Reshaping an antibody interface against HxsD

The target is the bacterial His-Xaa-Ser system protein HxsD: MLERVISFDPAAYSLETIQRAAYRYIDKFSIGFNVKEASIDCILQFDKEVDDLDGVIQDFRKEVLDQHLRARIAKETESIRHLILAHAFSRTGLV

The starting antibody Fv has a heavy chain (HC) and a light chain (LC), each numbered sequentially: VH: QVQLVQSGAEVKKPGASVKVSCKAFGYGVDSLLIHWVRQAPGQGLEWVGWIYLKSGRTNYAQKFQGRVTMTRDTSISTAYMELSRLRSDDTAVYYCARFDPDILAADIWGQGTMVTVSS VL: DIQMTQSPSSVSASVGDRVTIACRASESIVSLLNWYQQRPGKAPQLLIYAASNLHSGVPSRFSGSGSGTDFTLTINSLQPEDFATYYCQQVYNFSTTFGGGTKLEIK

Computed backbone of the complex, before any changes:
């Protein structure tokens, strides 16, 4: 079993955002948190062998950023959020 | 819409095992995160654990570690919870619920399965 | 494990009243708390997620507030269908725990 600790700035990322991102990786690792004043430490536990452990961690960091951007956009005005989502969907071919 | 339908009521003797099923209907049901929650008569909700249907990965509450086994059959979108070495205080309604990771909450619940453990 | 304590265990109120139900966590869970309503003989139903967000279809007379360890569910202008038991739930990590419940009874 391998354990990795990665950290996020609580001024930049909420625990809710990190947890939403973590659920996208529910089949890759277990996660625990140590929330400090200057740091949210994420303790990742890999129960099984993972071929590209560093790659999974990099993808998790990217997902945290993506969830953060979604949360910030959702907090802004509805018209701005609608415009941004329509643009993102048109680049994927969904809207 | 996702809908969860559970197996029927069970009556068991102490020391036996029970296996409750939870069948999912709807979109995306092969990748649900299913929580099991029980409620003894007149008591509150107690989390038993979860299973991720896509991978079969599980997480159990410490109280049930060693007595509970959660499995799934992806071909029929069904989760199972098996509780062994039953005691009278395992008498409860057992619920399955879909946990939605976008809101971090259980937003869809099965109807519940009454399990009665008596001599 | 994170312990969730609800108070009061029961409350009596009349239609039209405002009721406040409290939930306390044994350690900070930030805002990772849900509220559920359970009517007699029925499965629980989600009311509020992430401390303060109303689930789709939940009437606006329900509201949630709090962060850290102290959380509140408020029901403004009680309706007959609101007489039920209410549970909080922490979702701070992949494990979870429920509060003991608060039974709201008609006076």
């Amino acid at each position: 079993m391998l354990e990795r600790v990665i950290s996020f700035d609580p001024a930049a990322y909420s625990l809710e955002t990190i947890q939403r991102a973590a659920y996208r990786y529910i089949d890759k690792f277990s996660i625990g948190f140590n929330v400090k004043e200057a740091s949210i430490d994420c303790i990742l536990q890999f129960d099984k062998e993972v071929d590209d452990l560093d790659g999974v961690i990099q993808d998790f960091r990217k997902e945290v950023l993506d969830q953060h951007l979604r949360a910030r956009i959702a907090k802004e005005t509805e018209s701005i959020r609608h415009l941004i989502l329509a643009h993102a969907f048109s680049r994927t071919g969904l809207v | 819409q996702v809908q969860l339908v559970q197996s029927g009521a069970e009556v068991k003797k102490p020391g036996a095992s029970v296996k409750v099923s939870c069948k999912a209907f709807g979109y995306g049901v092969d990748s649900l995160l299913i929580h099991w929650v029980r409620q003894a008569p007149g008591q509150g909700l107690e989390w038993v654990g979860w299973i991720y249907l896509k991978s079969g990965r599980t997480n159990y509450a410490q109280k049930f570690q060693g007595r509970v086994t959660m499995t799934r059959d992806t071909s029929i979108s069904t989760a199972y919870m098996e509780l062994s070495r039953l005691r009278s205080d395992d008498t409860a309604v057992y619920y399955c619920a879909r946990f939605d990771p976008d809101i971090l909450a259980a937003d869809i619940w099965g109807q519940g399965t009454m399990v009665t453990v008596s001599s | 494990d994170i312990q969730m304590t609800q108070s009061p265990s029961s409350v009596s109120a009349s239609v039209g009243d405002r009721v406040t139900i409290a939930c306390r966590a044994s350690e900070s869970i930030v805002s990772l708390l849900n509220w559920y309503q359970q009517r007699p003989g029925k499965a629980p139903q989600l009311l509020i997620y992430a401390a303060s967000n109303l689930h789709s279809g939940v009437p606006s007379r329900f509201s949630g507030s709090g962060s850290g360890t102290d959380f509140t569910l408020t029901i403004n202008s009680l309706q007959p269908e609101d007489f039920a038991t209410y549970y909080c739930q922490q979702v701070y990590n992949f494990s979870t725990t429920f509060g003991g419940g608060t039974k709201l009874e008609i006076k």

All structures and outcomes here come from computed predictions, not from measurements of binding.

Is HC W50K predicted to improve binding? No, it makes it far worse. The tryptophan in CDR-H2 rests against target I26, and with lysine there the antibody has no reliably modelled position. A charged side chain is probably a poor cover for this hydrophobic spot.

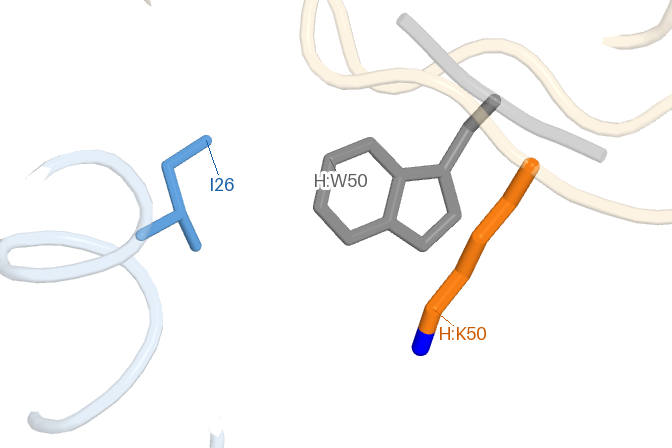
HC W50K beside target I26, with the old side chain gray, the new one orange and the target blue. Each close-up shows one of several predicted models, with close polar atoms joined by dashes; the discussion ignores those that don't recur across predictions.

Is the HC R57M variant a stronger binder? No, it is predicted to be weaker. This CDR-H2 arginine hydrogen-bonds to target S30 and the backbone of I26 and F29, and forms a salt bridge with D47. Methionine can supply none of those bonds, which may be why its complex cannot be placed with confidence.

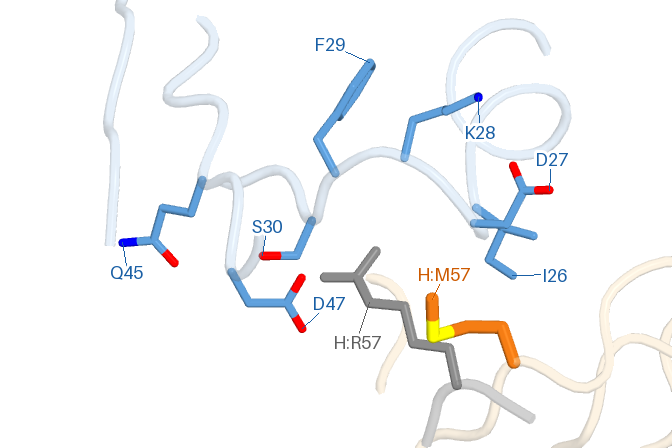
HC R57M with target I26, F29, S30 and D47.

Does HC P101A hurt or help predicted binding? Neither. Alanine touches target Y23 from CDR-H3 as proline does, so the ring seems dispensable. LC Y92 gains a hydrogen bond to the target's F33 backbone without evident benefit, and the starting design remains the baseline.

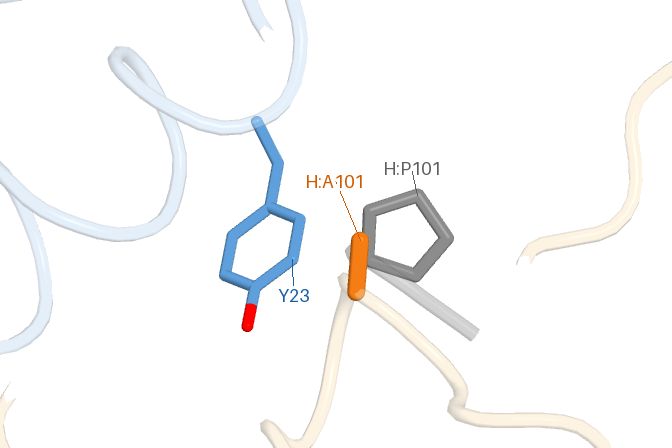
HC P101A beside target Y23.

Does the prediction favor or disfavor LC F94K? It disfavors it. The phenylalanine in CDR-L3 lies against target A22, Y23, I26, S30 and I31, where a helix meets a strand. The lysine variant has no dependable pose, plausibly because this largely nonpolar patch accommodates a charge poorly.

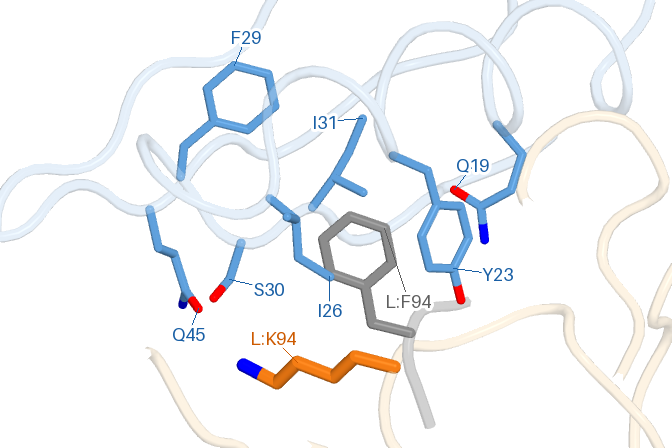
LC F94K with target Y23, I26, S30 and I31.

Could LC Y92K cost the binder some of its grip? No, the predicted grip tightens greatly, and this becomes the baseline. Lysine keeps tyrosine's contacts with target L15 and F33 but gives up V35 and a backbone hydrogen bond to Q19. Its neighbors step in: LC V30 reaches target V35, and LC N93 bonds to target Q19 and the F33 backbone. Removing the bulky ring may let CDR-L3 settle more favorably.

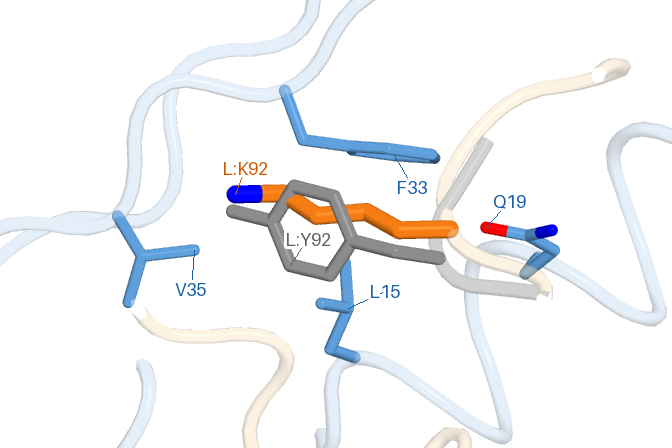
LC Y92K with target L15, Q19, F33 and V35.

Does LC F94P improve binding? No, modelled binding gets worse. Proline only grazes target Y23 and I31, leaving most of phenylalanine's patch uncovered. Both new LC N93 hydrogen bonds disappear, as does one that the baseline makes between HC S55 and target D27.

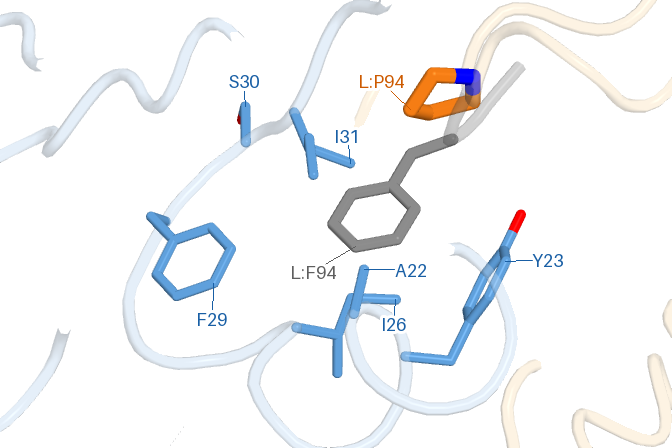
LC F94P with target A22, Y23, I26 and I31.

Is the HC L33Y variant a stronger binder? No, it is predicted to be much weaker. Tyrosine preserves this CDR-H1 leucine's contacts with target Y23 and I26 and even adds a hydrogen bond to the Y23 backbone, while LC F94 loses touch with target S30. Those changes hardly explain so large a drop, though crowding by the larger ring is possible.

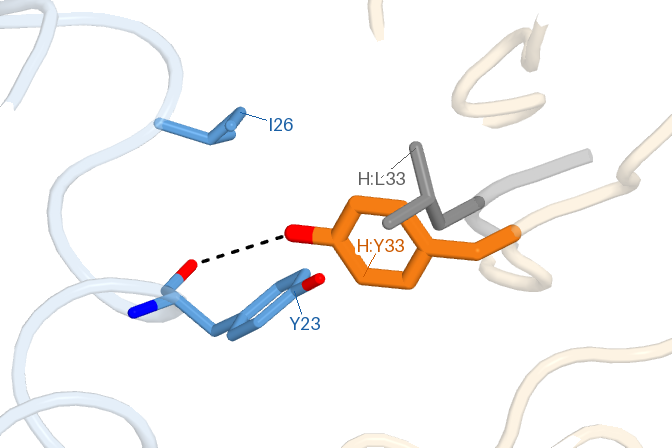
HC L33Y beside target Y23 and I26.

Does LC L32D hurt or help? Neither, according to the prediction, so leucine stays. This CDR-L1 position trades packing against target L15 and E16 for a hydrogen bond to Q19. The new bond may offset that loss and others: HC S55 parts from target D27, HC L104 from target R20, and the LC V91 backbone from target Q19.

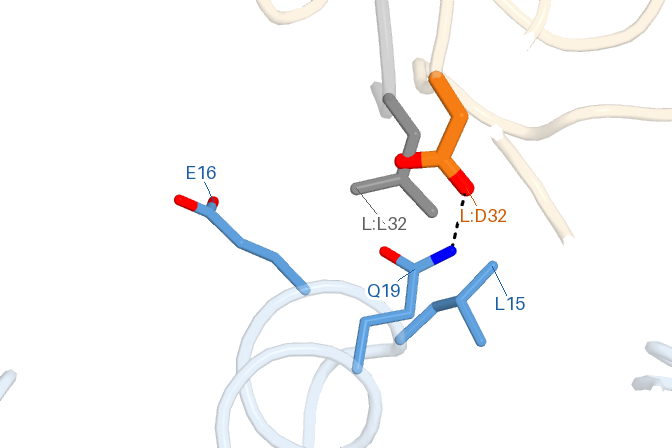
LC L32D with target L15, E16 and Q19.

Does LC K92R favor or disfavor binding? It disfavors it in the model. Arginine keeps the positive charge and the contacts with target L15 and F33, but it now bonds to Q19 and the F33 backbone in place of LC N93. Charge alone apparently does not account for lysine's advantage, and its smaller tip may matter.

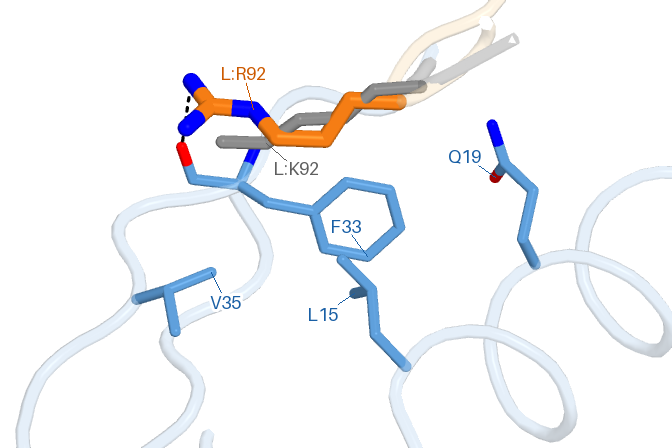
LC K92R with target L15, Q19 and F33.

Could HC S55H loosen the binder's hold? Yes, the predicted hold loosens sharply. Histidine leans on target D27 without making serine's hydrogen bond. Nearby, HC Y52 loses its contact with target D27 and HC R57 its bond to target S30, suggesting that the larger side chain unsettles CDR-H2.

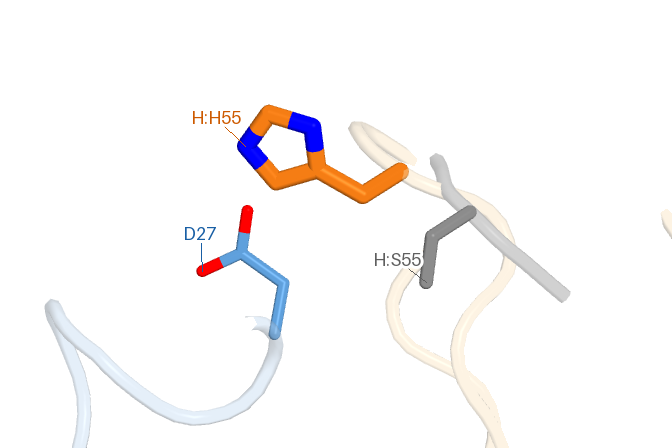
HC S55H beside target D27.

Does LC F94L improve predicted binding? No, it makes it far worse. Of phenylalanine's target partners, leucine retains only I31. Elsewhere, HC S55, LC V30 and LC N93 lose their respective contacts with target D27, V35 and Q19. Being hydrophobic seems insufficient here without the breadth of an aromatic ring.

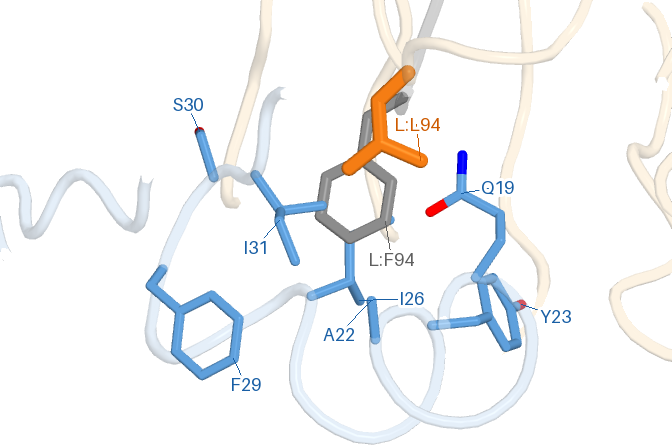
LC F94L with target Y23, I26, S30 and I31.

Is the LC V30G variant a stronger binder? Yes, it is predicted to be stronger, and it becomes the baseline. Valine touches target L15 and V35, whereas glycine merely brushes L15. LC L32 gains a contact with target Q19, although hydrogen bonds from HC S55 to target D27 and from the HC D102 backbone to target R20 are lost. The contacts do not readily explain the gain, but glycine may give CDR-L1 room to adjust.

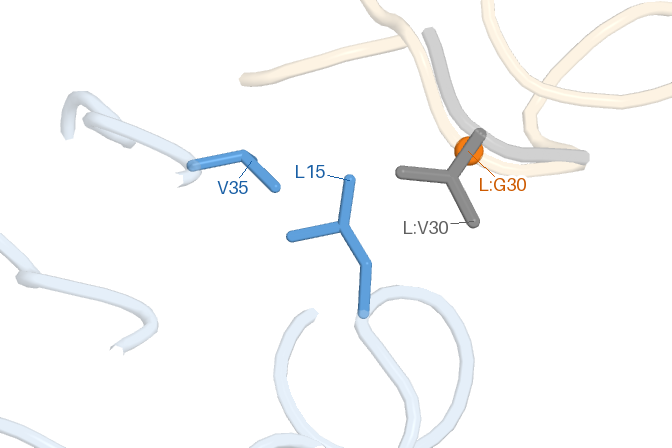
LC V30G beside target L15 and V35.

Does LC K92Y, which restores the starting residue, hurt or help? It hurts predicted binding. Tyrosine picks up target L15 and a backbone bond to Q19, and HC D102 gains a salt bridge with target R24. However, the hydrogen bonds that LC K92 and N93 make to the target's F33 backbone in this baseline both vanish. As in the earlier round, lysine appears to suit the loop better.

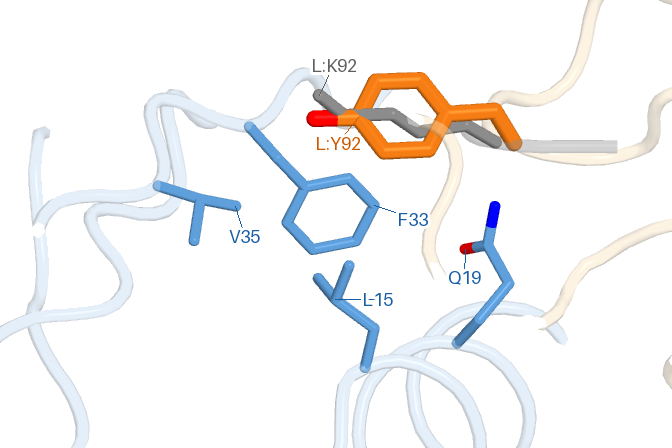
LC K92Y with target L15, Q19 and F33.

Does the prediction favor or disfavor LC F94W? It favors it, and the substitution joins the baseline. Tryptophan covers the same patch as phenylalanine and adds hydrogen bonds to target Q19 and Y23. HC S55 regains target D27 and the LC K92 backbone bonds to target Q19, while LC N93 loses its bonds and HC R57 moves off target D27. A broad ring that can also hydrogen-bond probably suits this nonpolar surface and its polar rim.

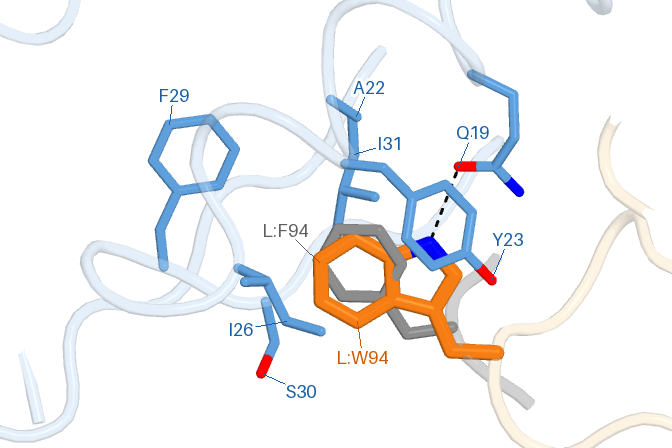
LC F94W with target Q19, A22, Y23, I26 and I31.

Could HC R57I cost the binder some of its grip? Yes, a great deal of it in the prediction. Isoleucine touches only target D27, giving up arginine's bonds to I26, F29 and S30 and the salt bridge with D47. LC W94 also loses its bond to target Y23. Together with the methionine round, this points to a need for arginine's charged, hydrogen-bonding head.

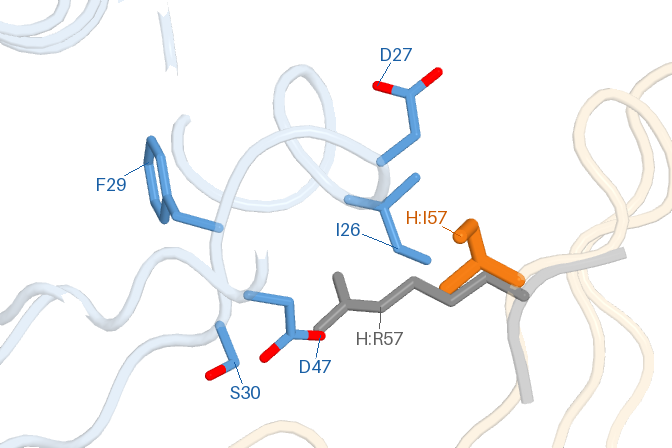
HC R57I with target I26, D27, F29, S30 and D47.

Does LC W94I improve binding? No, computed binding is worse. Isoleucine reaches only target S30, losing the rest of the patch and both of tryptophan's hydrogen bonds. HC R57 shifts its packing from target I26 to D27, and HC S55 loses its bond to that aspartate. Again, an aliphatic side chain seems unable to replace the ring.

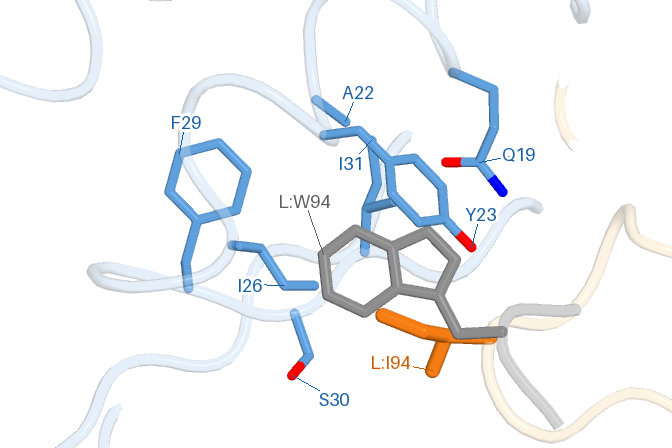
LC W94I with target Q19, Y23, I26 and S30.

Is LC L32D a stronger binder on the current baseline? No, it is predicted to be far weaker. Leucine now lies against target L15, E16 and Q19, and the aspartate variant yields no trustworthy pose. The same substitution is neutral before LC V30G and F94W enter, so its effect depends on context, though these rounds cannot tell whether one or both are responsible.

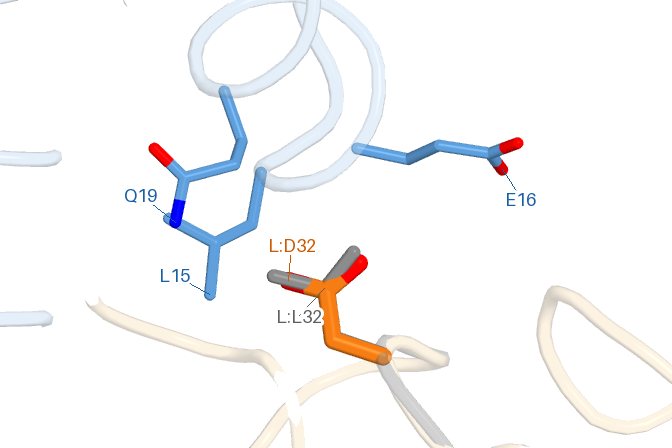
LC L32D laid onto the baseline's pose, with target L15, E16 and Q19.

The best design carries LC V30G, Y92K and F94W, and is predicted to bind far better than the start, with a confidently modelled interface: VH: QVQLVQSGAEVKKPGASVKVSCKAFGYGVDSLLIHWVRQAPGQGLEWVGWIYLKSGRTNYAQKFQGRVTMTRDTSISTAYMELSRLRSDDTAVYYCARFDPDILAADIWGQGTMVTVSS VL: DIQMTQSPSSVSASVGDRVTIACRASESIGSLLNWYQQRPGKAPQLLIYAASNLHSGVPSRFSGSGSGTDFTLTINSLQPEDFATYYCQQVKNWSTTFGGGTKLEIK

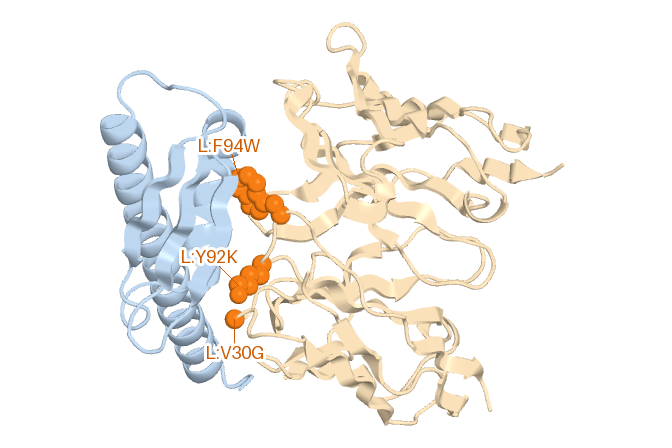
The final complex, with the target pale blue, the binder pale orange and the side chains that differ from the start as orange spheres.

Against HxsD, the predictions favor a large aromatic at LC 94, preferably tryptophan, spanning target A22, Y23, I26, S30 and I31. Lysine, proline, leucine and isoleucine all fall short there. Beside target L15 and F33, they prefer lysine at LC 92 to tyrosine or arginine, and nearby they prefer glycine to valine at LC 30. Leucine is the safer choice at LC 32, where aspartate is neutral at best.

On the heavy chain, they favor keeping W50 against target I26, R57 bonded to target S30, D47 and the nearby backbone, and the small, polar S55 beside target D27. HC 101 tolerates alanine. The changes to avoid are lysine at HC 50, a nonpolar replacement at HC 57, and the bulkier tyrosine at HC 33 or histidine at HC 55.